# Designing a minibinder against pyruvate, phosphate dikinase

The binder covers a broad surface of pyruvate, phosphate dikinase, where strands offer backbone hydrogen bonds and the flanking helices offer hydrophobic patches bordered by charged residues.

The target sequence: MAEKLQISAETLTQKIASLQETNPMLGHRGCRLGITQPQIYKMQVEAIFNSAIRLAKEGMVIKPEIMIPLIAEKSELVYLKKLLVEHIGTIFNKHHIEPFPYEIGTMIELPRACFIADQLAEEADFFSFGTNDLTQMTYGFSRDDIGKFIQHYKDKEIMSFDPFQTIDQTGVGELMKIAISKARQVNPNLPIGVCGEVGGDPASIPFFQDIGITYVSCSPYRVPAARLAVAQANLS

The starting binder, 79 residues long: MRIHVGSNGELYPRLLKSLKEAFEAYKEEIDDEAVELLRELIERMEEGGNAPDLRAPLDEDDDGDSGIKIRFILFYDDF

Here is the predicted structure of the unmutated complex.
């Protein structure tokens, strides 16, 4: 194979190396790709809105919520919103349908985004904290690597919990408080949610309620425990 | 504070079909690097059934809002 494809094998090896996964928080991924390769986002939005419009024509009342990941600058959000709003407008026109409401929000998953959350709140219809990635960047832990050492940390009493399973209130949680406080100064009614593993963690839910999180997203399997934790937090 | 439930979505097959259609419409307007990235996205969706970049719709919340809210994360490598 390789000998018959010698030039192709070298090209394939370079292609594989260029496609090898890097840490996405640090790489050319997420909204960075949406800016350098905007046709990716236009195509995704076309697929989303074609599907939503078909359902609306079937009589459903539907409200798409588009979330842009990895935002670190207000100007990234401004640029992408303009691009998406213009494209969505053309999609409604192509289908000969009156535009129906939709939202464009952002995932808060970088420490920098927390510090500029007031600027982001000027443009976003909602936030959702990407706590898996925010935890990675705040601790300097890879979610994929933590399993190699977290039990040693617990055995040596260096840490008492896995920060990807239960929110780190004194580190990541302080960044969340900063982001919420800044965003609510600009938009007091901004919906702010949590996604990631901690979103359904009963031990974390009282903290999220205390700091003003509007909603948490969790898998169906975690809903009963999450509902109980919310009810318990309301009673205290 | 409300609890939103993610699901693998009754919309997933429709979204995948629409994504393939959009890809065919866009592939001649984009460069080869973008074509490869989009092909990877579609392959992940076909293999997993729950693509990390197209989340299942959230259930209707309890505050009485009319309609169904459907949340989508644009291209985002799940980590």
């Amino acid at each position: 194979m390789a000998e018959k494809l010698q030039i192709s094998a070298e090209t394939l090896t370079q292609k594989i190396a260029s496609l090898q996964e890097t840490n996405p928080m640090l790489g050319h991924r997420g909204c960075r790709l949406g800016i350098t390769q905007p046709q990716i986002y236009k195509m995704q939005v076309e697929a989303i809105f074609n599907s939503a419009i078909r359902l609306a024509k079937e009589g459903m009342v539907i409200k798409p919520e588009i979330m842009i990941p990895l935002i670190a600058e207000k100007s990234e959000l401004v640029y992408l919103k303009k691009l998406l709003v213009e494209h969505i407008g053309t999609i409604f026109n192509k289908h000969h349908i009156e535009p129906f409401p939709y939202e464009i929000g952002t995932m808060i998953e970088l420490p920098r985004a927390c510090f500029i959350a007031d600027q982001l709140a000027e443009e976003a219809d909602f936030f959702s904290f990407g706590t898996n990635d925010l935890t990675q960047m705040t601790y300097g832990f890879s979610r994929d690597d933590i399993g190699k050492f977290i039990q040693h940390y617990k055995d040596k009493e260096i840490m008492s919990f896995d920060p990807f399973q239960t929110i780190d209130q004194t580190g990541v949680g302080e960044l969340m408080k900063i982001a919420i406080s800044k965003a609510r100064q600009v938009n007091p009614n901004l919906p702010i949610g949590v996604c990631g593993e901690v979103g359904g963690d009963p031990a974390s839910i009282p903290f999220f309620q205390d700091i003003g999180i509007t909603y948490v997203s969790c898998s169906p399997y975690r809903v009963p425990a999450a509902r109980l934790a919310v009810a318990q937090a309301n009673l205290s | 504070m409300r609890i939103h439930v993610g699901s693998n979505g009754e919309l997933y097959p429709r979204l995948l079909k629409s994504l393939k259609e959009a890809f065919e419409a866009y592939k001649e307007e984009i460069d080869d690097e973008a074509v490869e990235l989009l092909r990877e996205l579609i392959e992940r969706m076909e293999e997993g059934g729950n693509a990390p970049d197209l989340r299942a719709p959230l259930d209707e919340d309890d505050d009485g809002d009319s309609g169904i809210k459907i949340r989508f994360i644009l291209f985002y490598d799940d980590f």

The binder's first strand pairs with target T214 to C218, and its third with target V61 to M67. Its helices lie over the target helix bearing M43 and A47. Every structure and binding outcome here is computed, and none is measured. Each variant mutates the current lead, initially the starting binder.

## L19->D, K69->L, R71->Q, Y76->D

How would binding shift if the binder took on these mutations?

Result: It would likely weaken greatly. In the lead, binder L19 touches target A47, R71 forms a salt bridge with target E65, and Y76 hydrogen-bonds to target E109 and D133. Aspartates plausibly suit neither the nonpolar site nor the acidic one, but the variant has no reliable bound model to confirm this.

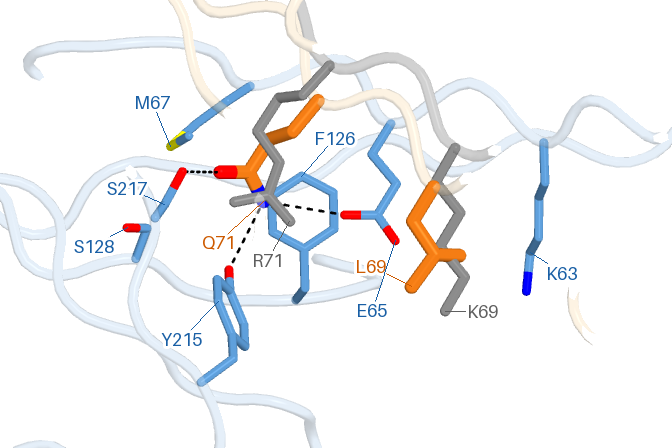
R71->Q and K69->L near target E65, M67 and Y215, with old side chains gray, new ones orange and target residues blue. Each close-up shows one of several predicted models, with close polar atoms joined by dashes; the description keeps to bonds found in a majority of the models.

## V5->Q, G6->H, R14->Y, R55->Q

Does this set strengthen or weaken the complex?

Result: It strengthens the predicted complex and becomes the current lead. Binder H6 keeps its backbone bond to target C218 and adds packing against S217 and C218, which glycine could not supply. Binder Y14 trades a salt bridge with target E58 for contacts with S51 and R54, while binder Q55 hydrogen-bonds to target S217. Any of these may contribute.

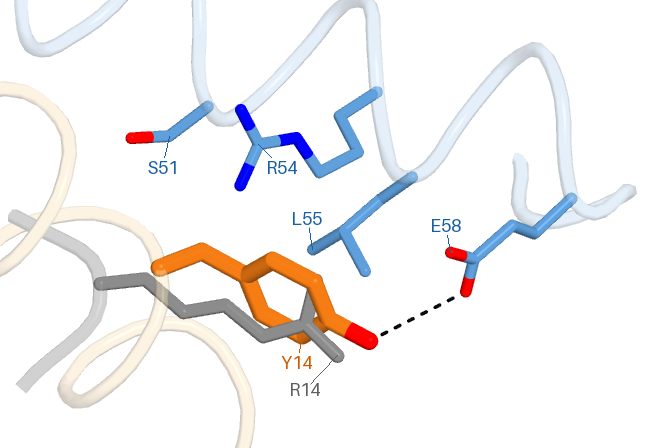
R14->Y beside target S51, R54, L55 and E58.

## R2->F, K17->Y, E29->Q, E36->Q

Would this variant be a stronger or a weaker candidate?

Result: Neither; predicted binding is equivalent, so the lead stays. Binder position 2 holds target T214 and V216 through its backbone, which phenylalanine does too. Binder Y17 removes a positive charge near target R54, and binder Q29 rests against target Q39, without net benefit.

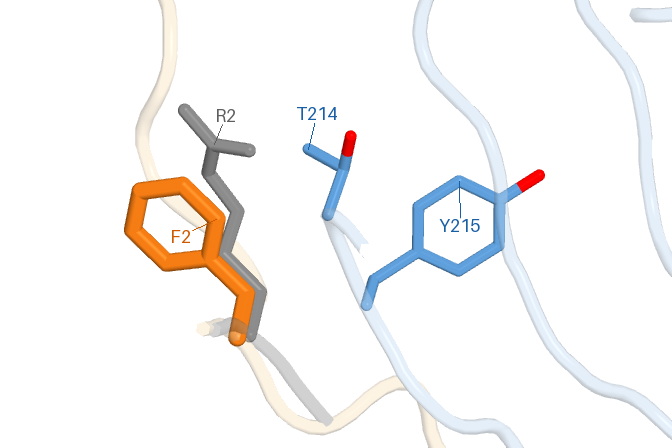
R2->F beside target T214 and Y215.

## L19->H, L37->F, L38->Y, N50->R

Quick question: do these mutations make the binder bind better?

Result: No, computed binding stays about the same, and they are not kept. Binder H19 still meets target A47, and binder Y38 keeps target M43 while exchanging I40 for Q44. These helix positions seem to tolerate partly polar rings.

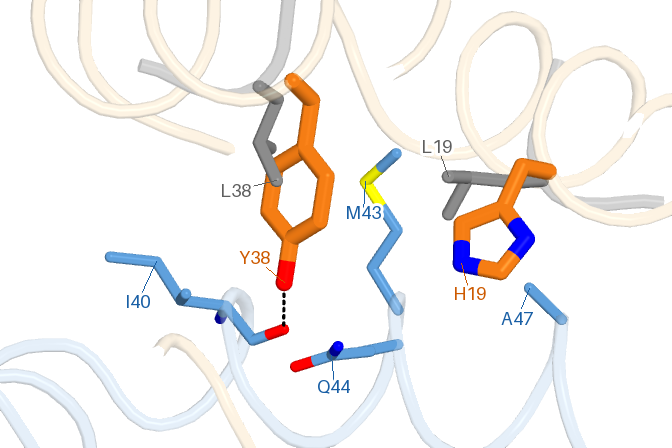
L38->Y and L19->H near target I40, M43, Q44 and A47.

## L15->I, Y26->R, I70->F

How would binding respond to this trio?

Result: It would probably strengthen, making this the current lead. On the third strand, binder F70 keeps its backbone bonds and reaches target I48, I62 and P64, a nonpolar cluster suited to a phenyl ring. Binder R26 forms a salt bridge with target E46, while binder I15 retains target I48. Both packing and charge pairing may help.

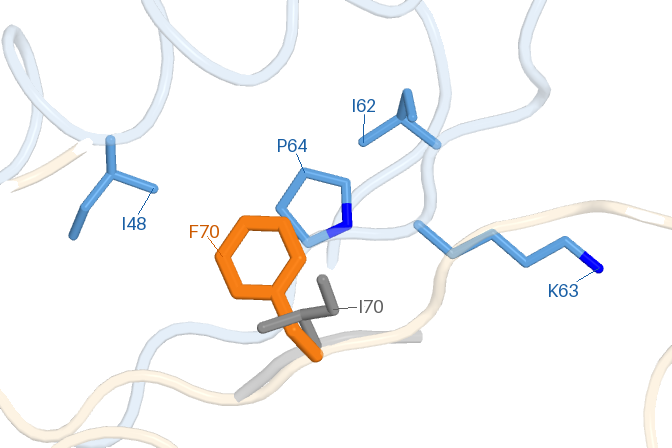
I70->F among target I48, I62, K63 and P64.

## K69->E, F70->V, F72->N, D78->A

Do these mutations strengthen or weaken the complex?

Result: They weaken it in the model. The binder shifts, and its positions 70 and 72 lose both their strand pairing and their contact with target I48. Binder E69 puts an acid where lysine paired with target E65. The third strand probably needs its hydrophobic side chains to stay seated.

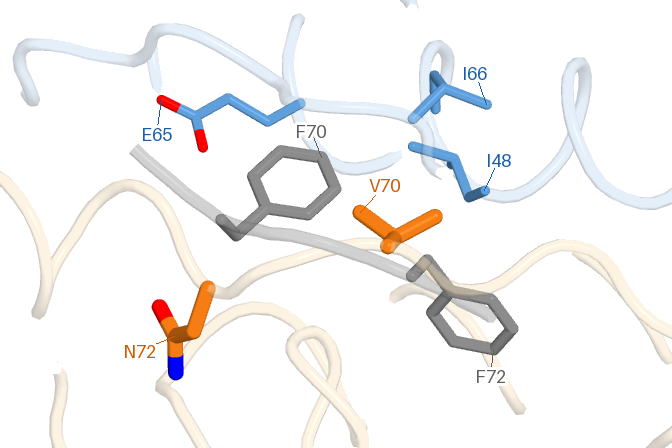
F70->V and F72->N near target I48, E65 and I66, with the old binder overlaid on the new pose.

## L11->Y, L38->M, L41->F, F79->W

Is this a stronger or a weaker candidate?

Result: Weaker, the prediction suggests. Binder Y11 gains packing against target L55, but binder M38 loses target M43, F41 only grazes target Q44, and W79 loses a backbone bond to target N132. The bulkier residues may fit less well.

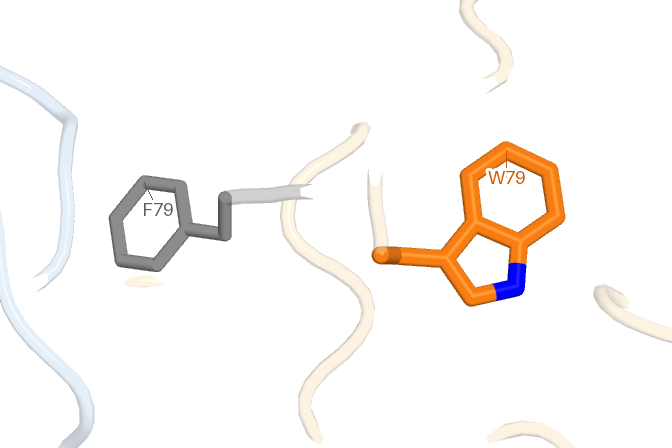
F79->W, with the old binder overlaid on the new pose and no target residue near enough to draw.

## I3->V, L58->P, D77->H, F79->V

Does this combination improve binding?

Result: No, it is predicted to bind worse. Binder P58 lets go of target V223 and R227, and binder H77 loses the salt bridge to target R29. Binder V3 remains well packed, so the cost may lie with the other mutations.

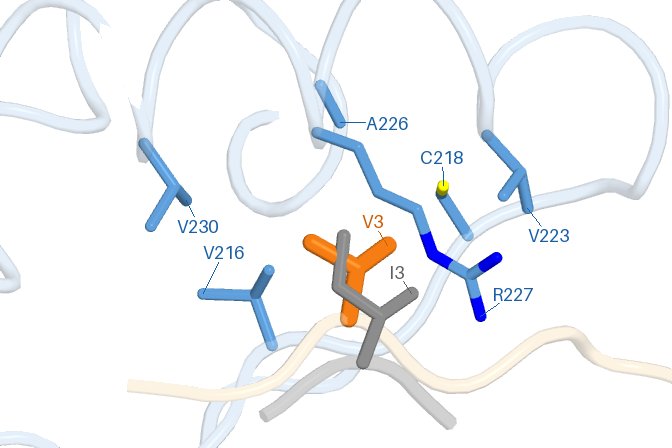
I3->V among target V216, V223, A226, R227 and V230.

## H4->Y, Q5->E, A22->L, D31->S

How would binding shift with these mutations?

Result: It would probably strengthen, and this becomes the current lead. Binder L22 spans target M43, E46 and A47, where the shorter alanine reached only M43. Binder S31 hydrogen-bonds to target Q37, E5 leans on target P220, and Y4 preserves the strand pairing. The gain may be shared among them.

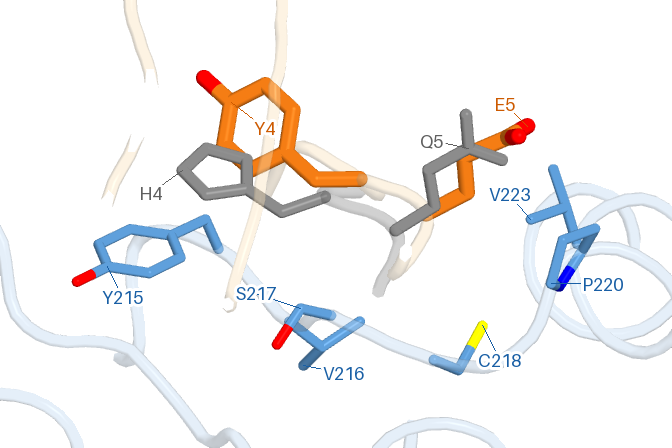
H4->Y and Q5->E near target Y215, S217 and P220.

## E10->R, I73->R, L74->A

Does this trio strengthen or weaken the complex?

Result: It weakens the modelled complex. Binder L74 sits among target Y41, Q44, V45 and I66, and alanine keeps none of these contacts. The binder moves, its R73 pairing with target E65 instead of covering M67, P69 and M107. The new salt bridge apparently cannot repay the lost packing.

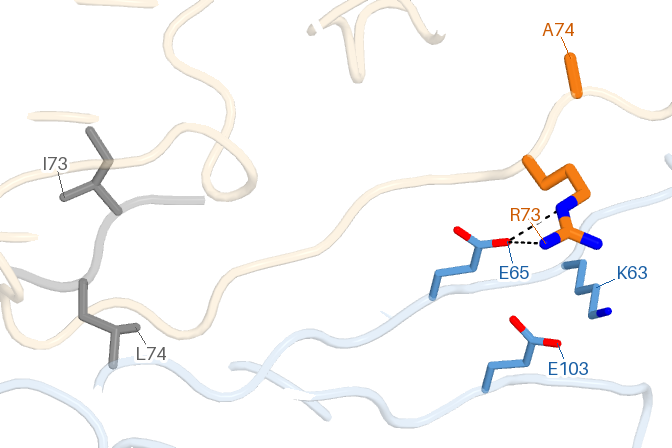
L74->A and I73->R near target K63, E65 and E103, with the old binder overlaid on the new pose.

## L11->N, L19->H, L58->Y, D77->W

Would these mutations give a stronger or a weaker candidate?

Result: A far weaker one, by prediction. Binder N11 loses target S51 and A52, and binder W77 cannot form the salt bridge with target R29. Since L19->H is tolerated in an earlier combination, these losses are likelier causes.

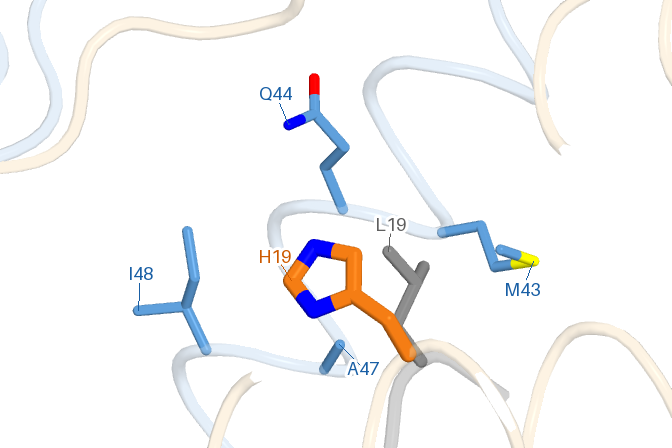
L19->H near target M43, Q44, A47 and I48.

## R2->M, I3->Y, L38->F

Quick question: does this variant bind better?

Result: No, predicted binding is much worse. Binder positions 2 and 3 come away, and binder M1 loses target I205, F208 and Q209. Binder F38 keeps leucine's contacts, and position 2 has already accepted phenylalanine, so the suspect is a tyrosine too large for position 3.

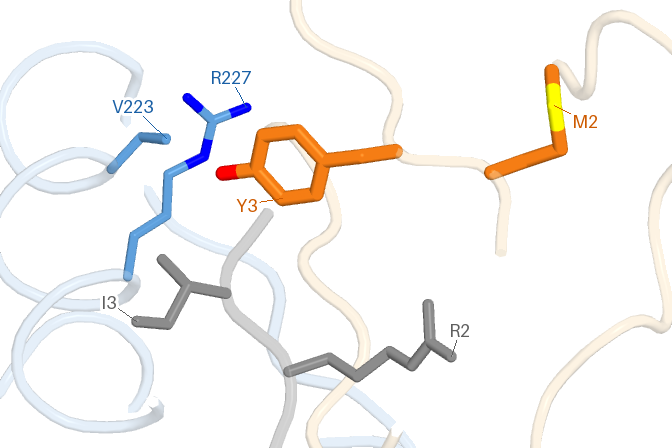
I3->Y and R2->M near target V223 and R227, with the old binder overlaid on the new pose.

## Y4->F, L22->Y, I30->L, R71->S

What would happen to binding with this set?

Result: It would likely weaken. Binder S71 still hydrogen-bonds to target E65, but loses the salt bridge and the packing across target M67, F126 and Y215. The other mutated positions keep most contacts, which points toward serine's short reach.

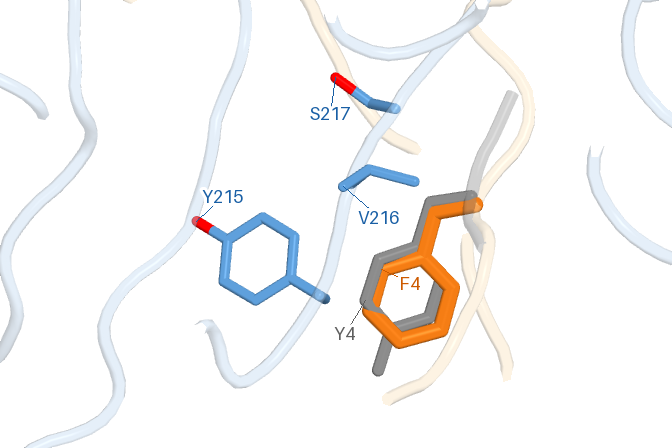
Y4->F beside target Y215, V216 and S217.

## L22->F, E33->A, F75->A

Do these changes strengthen or weaken the complex?

Result: They weaken it sharply in the model, and the binder shifts. Binder A75 loses packing with target L33 and I40 and backbone bonds to Y41 and Q44. Binder A33 gives up a hydrogen bond to target Q37. Binder F22 stays engaged, so the two truncations look more costly.

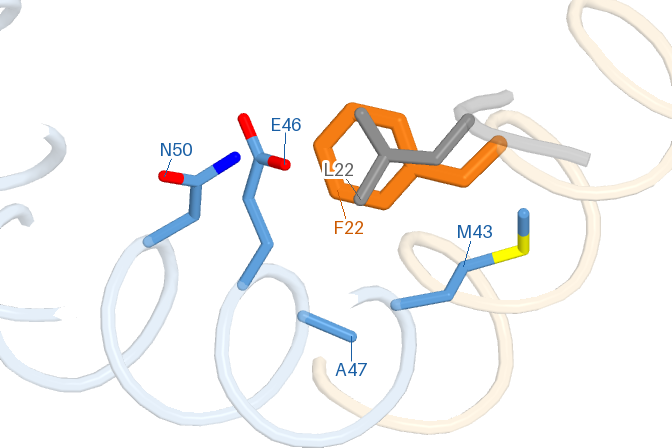
L22->F against target M43, E46, A47 and N50.

## R2->K, I3->N, R71->Q

Is this variant a stronger or a weaker candidate?

Result: Weaker, as computed. Binder positions 2 and 3 again detach, plausibly because polar asparagine suits the pocket around target V216, V223 and A226 poorly. Binder Q71 loses its salt bridge but retains its packing.

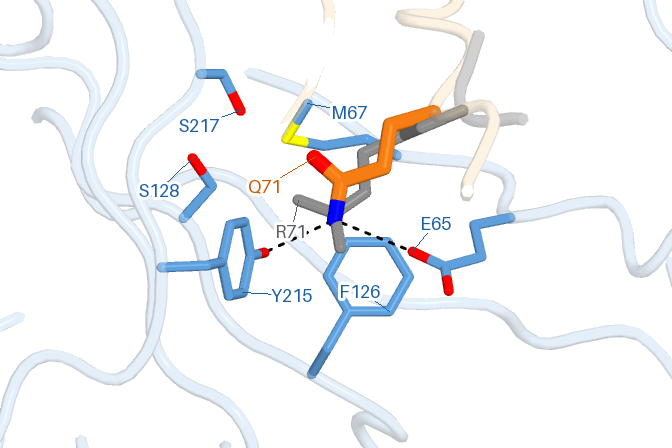
R71->Q near target E65, M67, F126 and Y215.

## I3->V, S18->Q, R71->Q, I73->H

Does binding improve with these mutations?

Result: No, predicted binding stays about level, and the lead is unchanged. Binder V3 occupies the nonpolar pocket, and binder H73 still covers target M67 and M107. Binder Q71 hydrogen-bonds to target E65 and Y215 while lying across M67 and F126, suggesting that reach matters more than charge there.

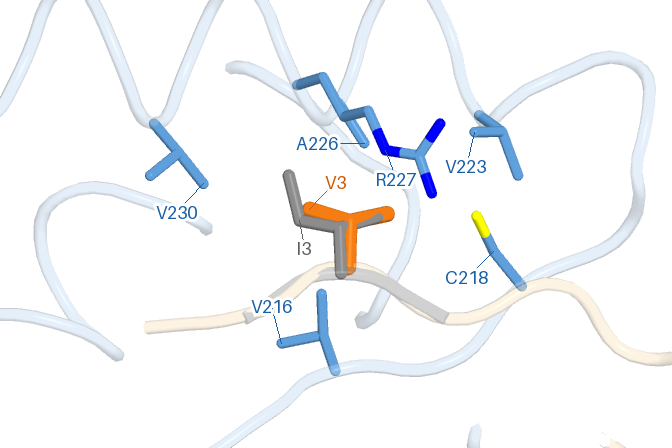
I3->V beside target V216, V223, A226 and R227.

## R26->M, S31->V, L41->M

How would binding shift if the binder took on this trio?

Result: It would likely weaken. Binder M26 keeps target M43 but loses the salt bridge to E46, and binder V31 lacks the hydroxyl to bond with target Q37. Binder M41 still touches target Q44. The polar partners seem worth keeping.

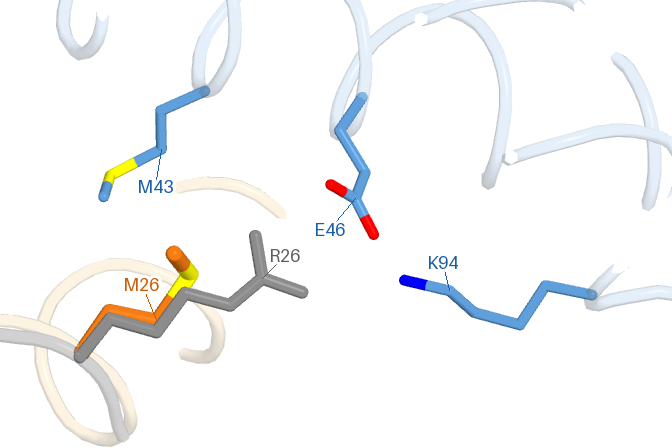
R26->M near target M43, E46 and K94.

## Y4->P, E10->M, L22->Y, F75->Y

Does this combination strengthen or weaken the complex?

Result: It greatly weakens the predicted complex. Binder P4 loses the backbone bonds to target V216 and C218, and binder H6 loses its own to C218. Binder Y22 and Y75 retain their contacts, so the likely cause is proline, which has no backbone NH for strand pairing.

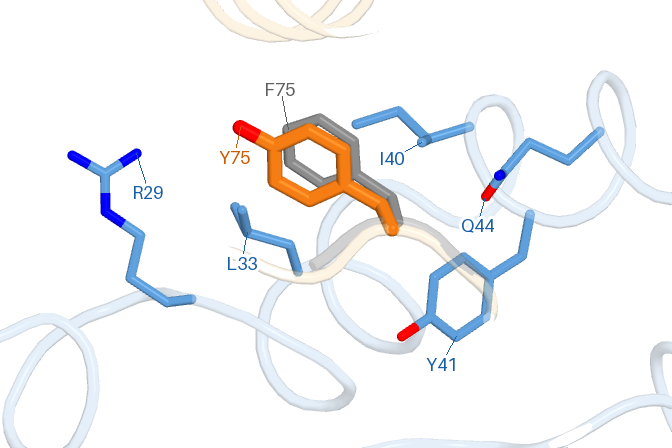
F75->Y among target L33, I40, Y41 and Q44.

## The resulting binder

The best design carries H4->Y, V5->E (by way of glutamine), G6->H, R14->Y, L15->I, A22->L, Y26->R, D31->S, R55->Q and I70->F. It is predicted to bind far better than the start, with a confidently modelled interface.

Its sequence: MRIYEHSNGELYPYILKSLKELFEARKEEISDEAVELLRELIERMEEGGNAPDLQAPLDEDDDGDSGIKFRFILFYDDF

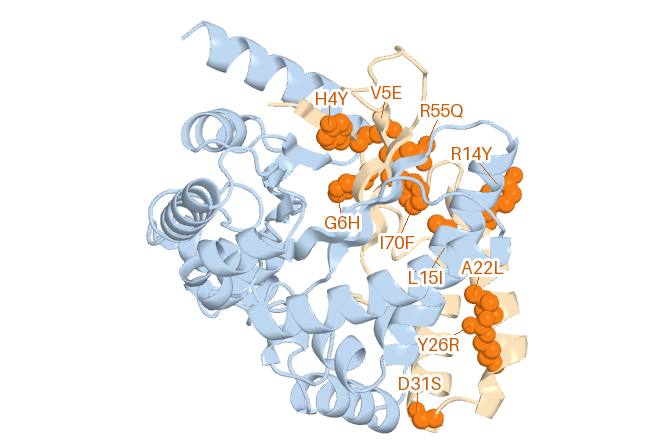
The final complex, with the target pale blue, the binder pale orange and side chains that differ from the start as orange spheres.

## What does this target want from a binder?

The predictions favor two paired strands supported by hydrophobic side chains, though grouped mutations make each position's role an inference. On the binder's first strand, that means isoleucine or valine at 3 and an intact bonding backbone at 2, 4 and 6. Along the third strand and its following loop, it means phenylalanine at 70, 72 and 75, leucine at 74, and a long hydrogen-bonding residue, arginine or glutamine, at 71.

On the binder's first helix, the predictions favor leucine at 11 and 22 and tyrosine at 14. Around the edge, they favor matched polar partners: binder R26, S31 and D77 for target E46, Q37 and R29, respectively. They disfavor tyrosine or asparagine at binder position 3, proline at 4, and small replacements at 70 to 72, 74 and 75.